Student: Which surface of the putative quinol monooxygenase from Actinomycetes does this 93-residue minibinder cover? These are the two starting sequences.
Target: MERYVFAKVTARPGNGPALRAAAQRIVPATRAEDGCLAYGLFQSAEDENELWFSARWRDQDALDAHGVSAHVAVWLGEVDRLATGPVQVSVARDVSEGEGE
Starting binder: NELARELRRTIRRYGFFLRNTSYIIRLRVREFLRNLGSATDEEIEEFLRWLKRMRKRWRENTKFFADLEERYRRRYGGDDGDDEEEIEEILEV

Predicted complex (target, then binder):
Amino acid sequence: MERYVFAKVTARPGNGPALRAAAQRIVPATRAEDGCLAYGLFQSAEDENELWFSARWRDQDALDAHGVSAHVAVWLGEVDRLATGPVQVSVARDVSEGEGE
Amino acid sequence: NELARELRRTIRRYGFFLRNTSYIIRLRVREFLRNLGSATDEEIEEFLRWLKRMRKRWRENTKFFADLEERYRRRYGGDDGDDEEEIEEILEV
Repeated sequence: MERYVFAKVTARPGNGPALRAAAQRIVPATRAEDGCLAYGLFQSAEDENELWFSARWRDQDALDAHGVSAHVAVWLGEVDRLATGPVQVSVARDVSEGEGE
Repeated sequence: NELARELRRTIRRYGFFLRNTSYIIRLRVREFLRNLGSATDEEIEEFLRWLKRMRKRWRENTKFFADLEERYRRRYGGDDGDDEEEIEEILEV
């Protein structure tokens, strides 16, 4: 079953451009992962220091592999250095279509 | 249950790995623990294999952190204190 991920992280004041650059570096590597169906990085229109990720993964195994990847490990080190706190992650399933009765 | 105890010991032993990987890994562990009371021995064994596999891949992907993990385990490993409190701390965001 496909997995959707939504994540948010906020840079400390002054660190916005650096955090965005670090996040941008993981986008090509993440999109190249087996089982990455979609991956996007967004900057909040309301707070230039706030970044959002959206992702769609083929299955749980693909998402797990992403979680232990080298580029994520590097990214989390940058988050520790630059952000106000850890990346806030939500994992979800698509429920737009009802199941049959 | 001996398998459930082994899982808890493994989570504690893997604390550095769990703290230094994506929250999606910790989320999987938290969800399994939430359902541990209804898990079969086969399900616990499978989850242990999964957990060991995730740590192995992480160490292979991140040699720098794997070296740091080894130093951490030598310095702080072997304490059998309050398992539940330590596990909760490891699995938090």

Tutor: Mostly one helical stretch of the target, from Gln60 to Leu76, together with the loop residue Ser69 and a neighbouring edge made of Pro86, Val87, Val89 and Val91. The surface is largely small and nonpolar, with Val68, Ala70 and Ala73 prominent, but Asp64 adds a negative charge and the backbone at Gly67 and Val68 offers hydrogen bonds. Three parts of the starting binder meet it. In helix 2, Ile24 and Ile25 pack around Leu63, Asp64, Gly67 and Val68, while Tyr23 and Leu27 reach Val89 and Val91. In helix 3, Trp50 hydrogen-bonds to Asp64, and Met54, Trp58 and Asn61 cover Asp64 through Ala70. The loop before helix 2 places Thr21 and Ser22 at Gly67. All of this is computed: the structures are models, each verdict on binding is read from a predicted interface score, and nothing here is measured.

Student: Trial 1 makes one substitution in the binder's helix 2, R28V. What does Arg28 do, and how does the change fare?

Tutor: Arg28 lies along the target's Gln60 and forms a salt bridge with Asp64. The substitution is predicted to be strongly deleterious, so the starting design remains the parent. With Val28, the model no longer settles on a trustworthy placement of the binder, so no new contacts can be read. A likely reason is charge: valine is uncharged and cannot pair with Asp64.

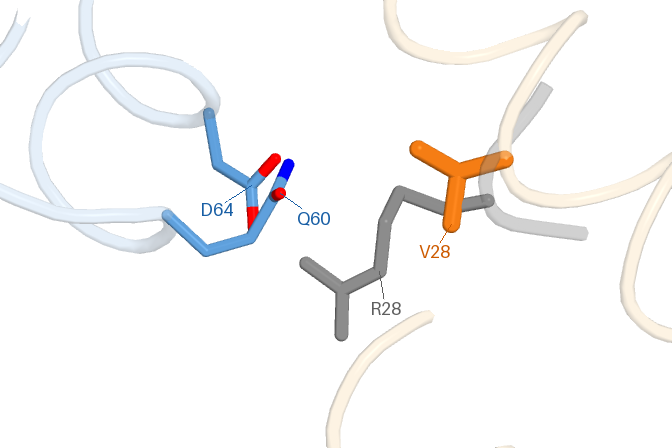
Close-up of R28V, with the old side chain in gray, the new one in orange and target residues Gln60 and Asp64 in blue. Dashes in these pictures mark polar contacts in a single prediction; some don't hold up in repeat predictions, and the text doesn't count them.

Student: Trial 2 makes two substitutions together, R57Q in helix 3 and T62N in the loop just after it. What do the old residues touch?

Tutor: Arg57 packs against the target's Ala65, and Thr62 against Ala70 and Ala73. As a pair, the substitutions are predicted to be advantageous, and both are carried forward into a new parent. Gln57 makes only light contact with Ala65 and Val68, whereas the side chain of Asn62 hydrogen-bonds to the backbone of Val68. That polar contact may contribute, but the two changes arrive together, so neither can be given the credit.

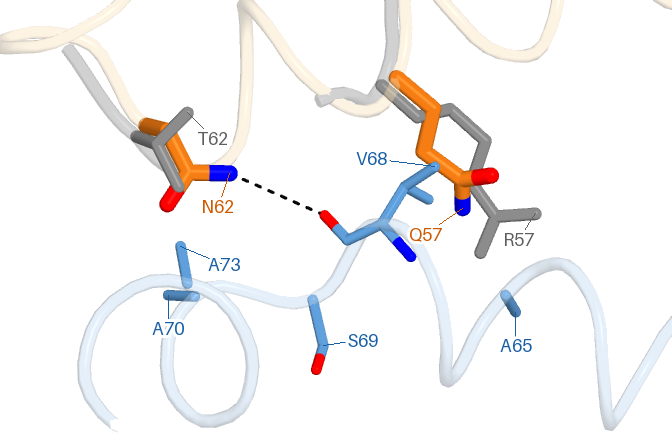
Close-up of T62N and R57Q, with target residues Ala65, Val68, Ser69, Ala70 and Ala73.

Student: Trial 3 tests W58T in helix 3 of that parent. What is Trp58 covering?

Tutor: It packs on the target's Val68, near the middle of the covered surface. Losing it is expected to hurt, and the parent keeps its tryptophan. Thr58 just grazes Val68. Other contacts shift as well: Ser22 gains a side-chain hydrogen bond to the backbone of Gly67 and Asn62 now packs on Ala73, while Thr21 loses its bond to Gly67, Asn62 its bond to Val68, and Phe65 its packing on Ala73. The simplest inference is size, since threonine offers much less nonpolar surface to Val68 than tryptophan does.

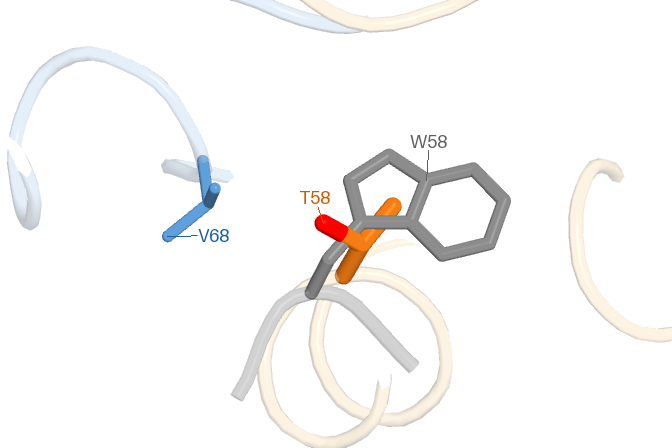
Close-up of W58T, with target residue Val68.

Student: Trial 4 is Y23E, at a helix 2 position facing the target's edge. What happens when an aromatic residue there becomes an acid?

Tutor: Tyr23 packs on the target's Val89. Replacing it is predicted to be beneficial, so Glu23 joins Gln57 and Asn62 in the parent. Glu23 still packs on Val89. Around it, Ser22 gains a side-chain hydrogen bond to the backbone of Gly67, Ile24 packs on Gly67 and Leu27 packs on Val89, though Phe65 loses its packing on Ala73 and Val93 its packing on Pro86. The added contacts may explain part of the gain, but they show no charged partner for the new acid, so its own role stays open.

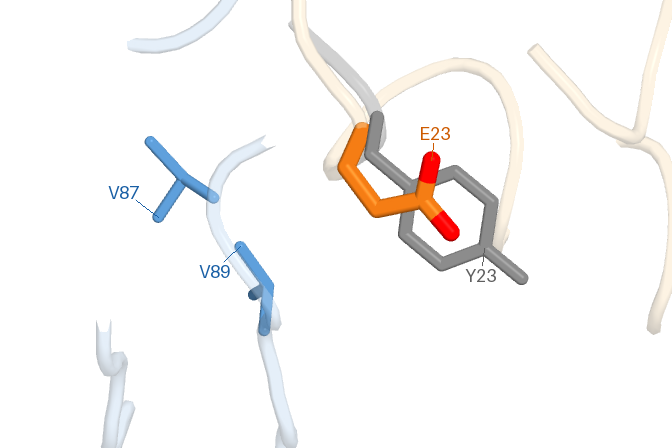
Close-up of Y23E, with target residues Val87 and Val89.

Student: Trial 5 is D79S, in a loop beyond helix 4. Does Asp79 meet the target at all?

Tutor: Not steadily. The substitution is predicted to be neutral, and the parent stays as it is. Ser79 has no lasting contact either. Removing a negative charge here seems to matter little because the position sits away from the interface.

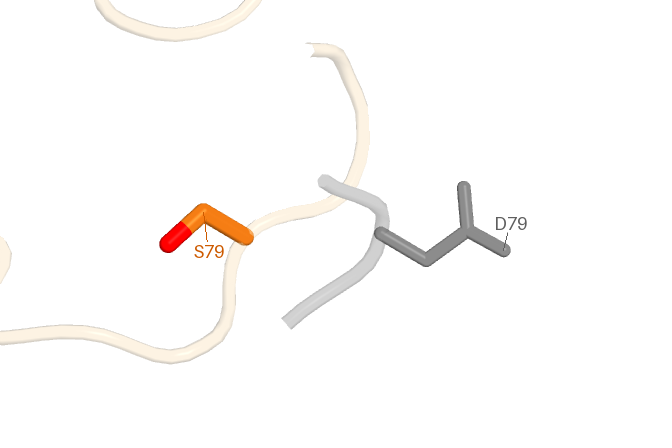
Close-up of D79S, with the old binder laid onto the new pose and no target residue close enough to be drawn.

Student: Trial 6 pairs I25Y in helix 2 with M54R in helix 3. What do those two residues share?

Tutor: They share a patch of the target: Ile25 and Met54 both pack on Asp64 and Val68. Together the substitutions are expected to hurt badly, and neither is kept. The model gives no dependable placement for the variant, so the fate of Tyr25 and Arg54 at the surface is unknown. One plausible reading is that a bulkier aromatic and a charged chain suit this shared nonpolar packing poorly. Which of them does more harm cannot be told.

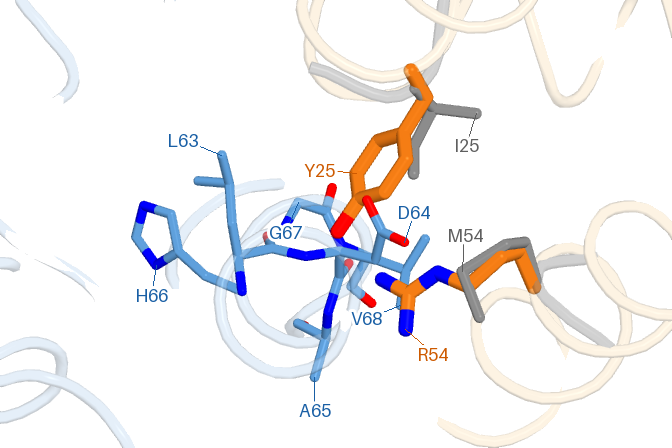
Close-up of I25Y and M54R, with the variant laid onto the earlier design's pose and target residues Leu63, Asp64, Ala65, His66, Gly67 and Val68.

Student: Trial 7 is K56R in helix 3, which swaps one positive residue for another. Is Lys56 part of the interface?

Tutor: No, it has no steady contact with the target, even though its helix carries several residues that do. The swap is predicted to be tolerated without gain, so Lys56 stays. Arg56 makes no lasting contact either, and the charge is unchanged, which fits the flat result.

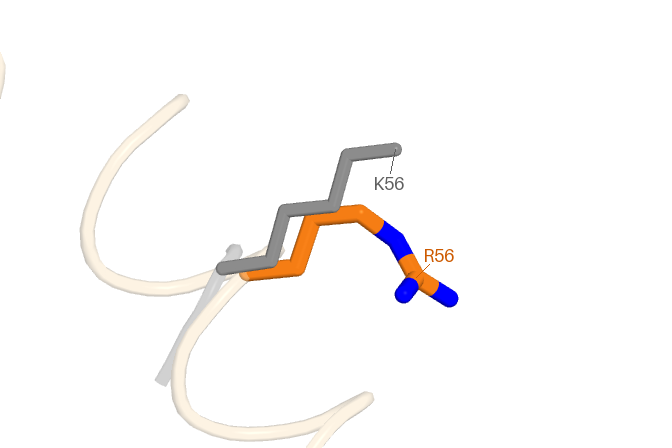
Close-up of K56R, with no target residue close enough to be drawn.

Student: Trial 8 combines M54L in helix 3 with N62L in the following loop. What is in place before the change?

Tutor: Met54 packs on the target's Asp64 and Val68. In the current parent, Asn62 touches Val68, Ser69, Ala70 and Ala73 only lightly. The pair is predicted to be severely damaging, and the parent is unchanged. Yet Leu54 packs on the same two residues, and Leu62 packs more firmly on Ala70 and Ala73. Elsewhere, Gln57 gains packing on Val68, and Ser22 trades its side-chain bond to Gly67 for a backbone-to-backbone one. Ile24 loses its packing on Gly67, and Ile25 loses its packing on Val68. Those losses may contribute, but the contacts do not account for so large a drop, and the two substitutions cannot be separated.

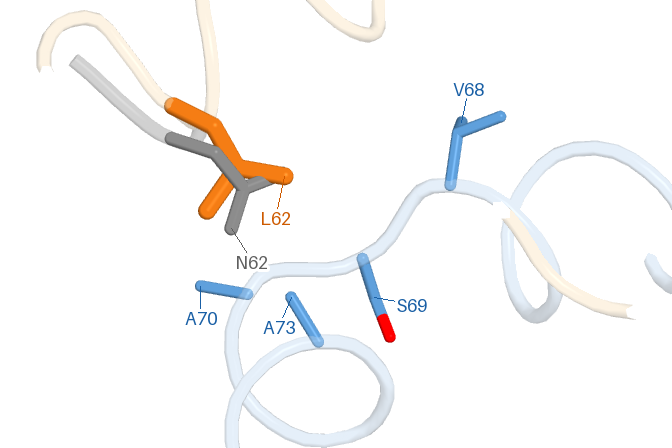
Close-up of N62L, with target residues Val68, Ser69, Ala70 and Ala73.

Student: Trial 9 is E45R, near the start of helix 3. Does reversing the charge there change anything?

Tutor: Glu45 has no steady contact with the target to begin with. The reversal is predicted to be neutral, and Glu45 remains in the parent. Arg45 finds no lasting partner on the target, so the new charge probably has little there to act on.

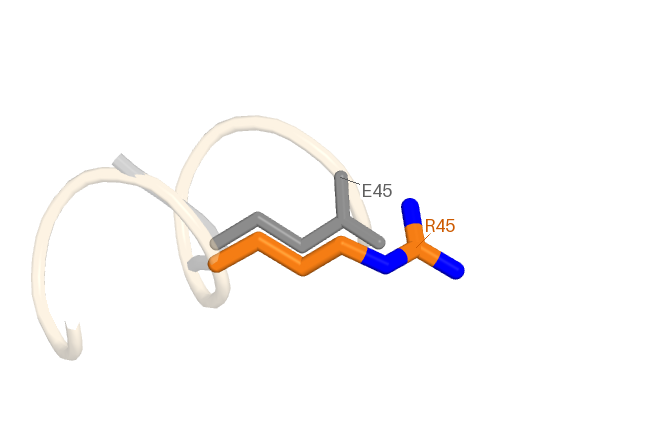
Close-up of E45R, with no target residue close enough to be drawn.

Student: Trial 10, E2R, makes the same kind of reversal near the beginning of helix 1. What does Glu2 touch?

Tutor: Nothing on the target that lasts. No real change is predicted, so the parent stands. Arg2 is equally detached, which again suggests that a charge outside the interface has little influence.

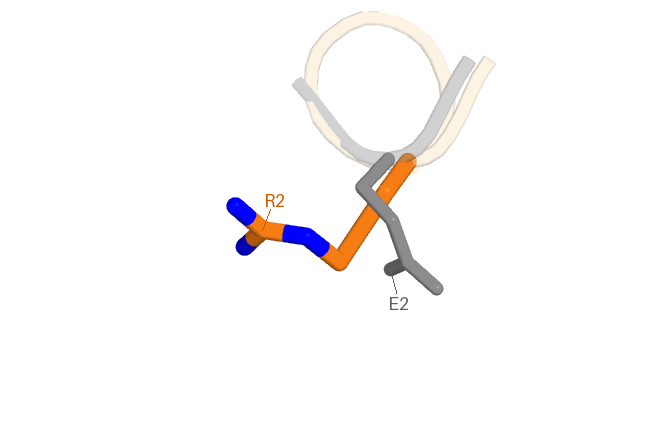
Close-up of E2R, with no target residue close enough to be drawn.

Student: Trial 11 is S38R, toward the far end of helix 2. Could a long, charged side chain reach the target from there?

Tutor: Ser38 itself makes no steady contact. The substitution is predicted to be tolerated, with no meaningful difference, and is not carried forward. Arg38 does not establish a contact either, so extra length and charge seem not to be enough at this position.

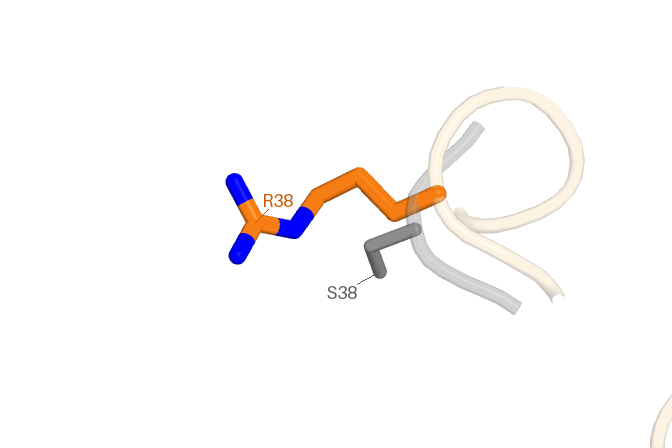
Close-up of S38R, with no target residue close enough to be drawn.

Student: Trial 12 makes two mild changes, T40S in the loop after helix 2 and R53K in helix 3. Do the originals contribute contacts?

Tutor: Neither Thr40 nor Arg53 holds on to the target. The pair is predicted to be neutral, and the parent keeps both originals. Ser40 and Lys53 remain without steady contacts. Each swap also preserves the general character of the side chain, a hydroxyl in one case and a positive charge in the other.

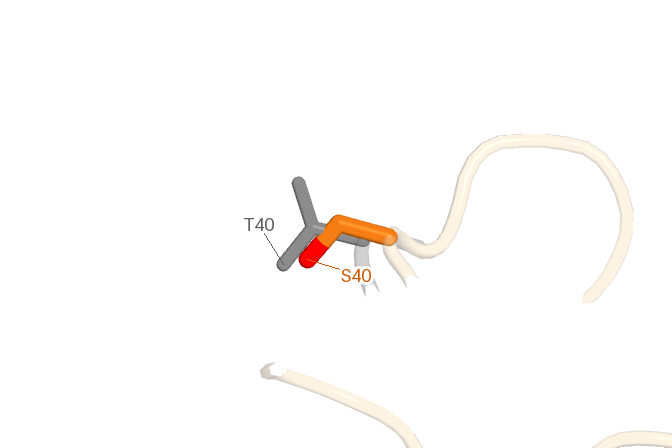
Close-up of T40S, with no target residue close enough to be drawn.

Student: Trial 13 changes helix 4 twice, with F65L and E69D. Is either residue at the surface of the target?

Tutor: Phe65 brushes the target's Ala73, while Glu69 has no steady contact. Together the substitutions are expected neither to help nor to hurt, so they are left out of the parent. Leu65 keeps the same slight touch on Ala73, and Asp69 stays clear of the target. Leucine is still nonpolar and aspartate still acidic, which is consistent with so little changing.

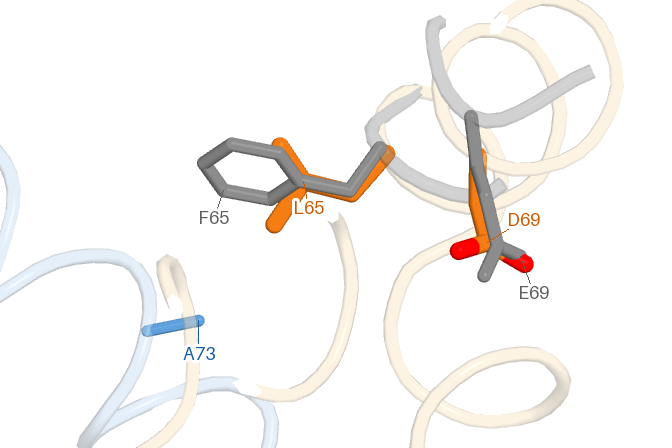
Close-up of F65L and E69D, with target residue Ala73.

Student: Trial 14 is K63P, at the start of helix 4. Proline can disturb a helix, so what does the prediction say?

Tutor: Lys63 makes no steady contact with the target. The change is predicted to be tolerated, leaving the parent as it was. Pro63 makes no lasting contact either. That fits a position outside the interface, though it does not show how proline affects the stability of the binder itself.

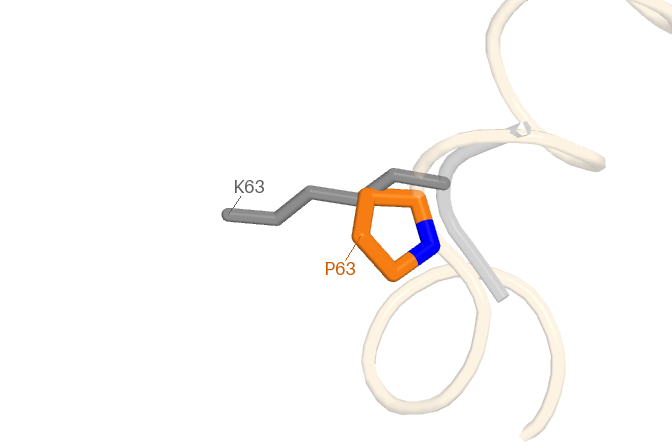
Close-up of K63P, with no target residue close enough to be drawn.

Student: Trial 15 is V93I, at the binder's very last residue. What does Val93 reach?

Tutor: It has a faint contact with the target's Pro86. The substitution is predicted to be neutral, and Val93 stays. Ile93 has no steady contact, and Asn61 loses its packing on Ala70. Since the prediction hardly moves, the touch on Pro86 probably contributes little.

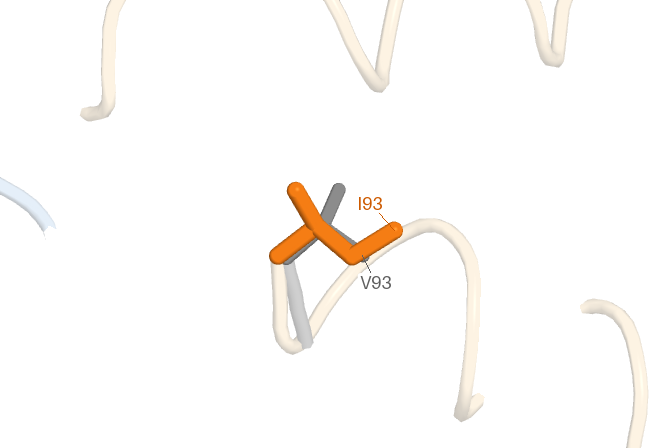
Close-up of V93I, with no target residue close enough to be drawn.

Student: Trial 16 returns to helix 2 with E23K, reversing the charge at position 23. What is at stake there?

Tutor: In the parent, Glu23 packs on the target's Val89. The reversal is predicted to be deleterious, so Glu23 stays. Lys23 still packs on Val89, but Ser22 loses its side-chain bond to the backbone of Gly67, Ile24 its packing on Gly67 and Leu27 its packing on Val89. Because Lys23 keeps the contact with Val89, the sign of the charge may matter more than reach, although no contact shows directly why.

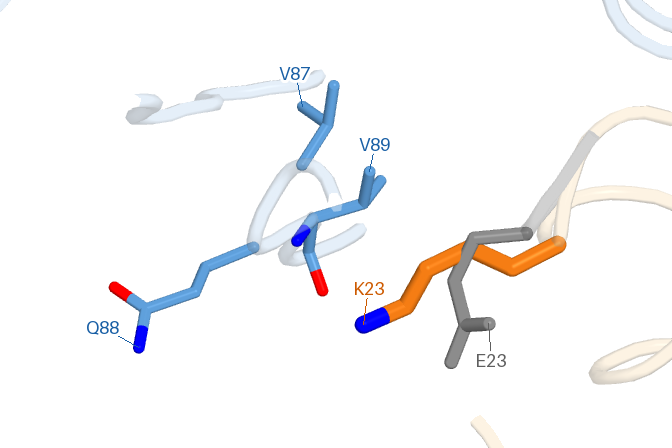
Close-up of E23K, with target residues Val87, Gln88 and Val89.

Student: Which design stands as the best overall, then?

Tutor: The parent set in trial 4, which carries R57Q, T62N and Y23E. It is predicted to be far better than the starting design, with a confidently modelled interface.
Best design: NELARELRRTIRRYGFFLRNTSEIIRLRVREFLRNLGSATDEEIEEFLRWLKRMRKQWRENNKFFADLEERYRRRYGGDDGDDEEEIEEILEV

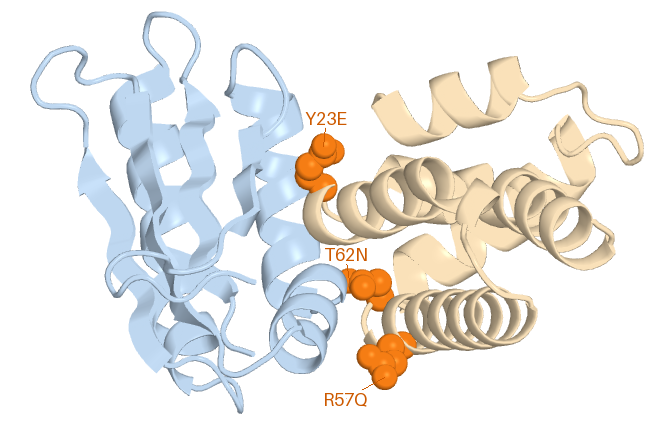
The whole final complex, with the target in pale blue, the binder in pale orange and the side chains that differ from the start as orange spheres.

Student: What does this target want from a binder?

Tutor: The predictions favor a positive side chain at binder position 28, where Arg28 pairs with the target's Asp64; uncharged valine is the only alternative tried. They favor a large aromatic at 58 to cover Val68, since small threonine does worse. At 23, beside Val89, glutamate is preferred to both tyrosine and lysine, so an acid looks suitable even though its benefit is not fully explained.

Positions 25 and 54 pack on Asp64 and Val68, and keeping Ile25 and Met54 is the cautious choice. Tyrosine and arginine fail there as a pair, and even leucine at 54 appears in a badly damaging pair, though its partner N62L may be to blame. Asparagine at 62 and glutamine at 57 are favored together, not proven separately. Ser22, Trp50 and Asn61 supply hydrogen bonds to Gly67, Asp64 and Val68 in the best model. They are sensible to keep, but no trial tests them directly.

What to avoid is losing the charge at 28, shrinking the aromatic at 58 or placing a positive charge at 23. Changes at positions without steady contacts, such as 2, 38, 45, 56, 63 and 79, are predicted to make little difference, so they offer freedom more than improvement.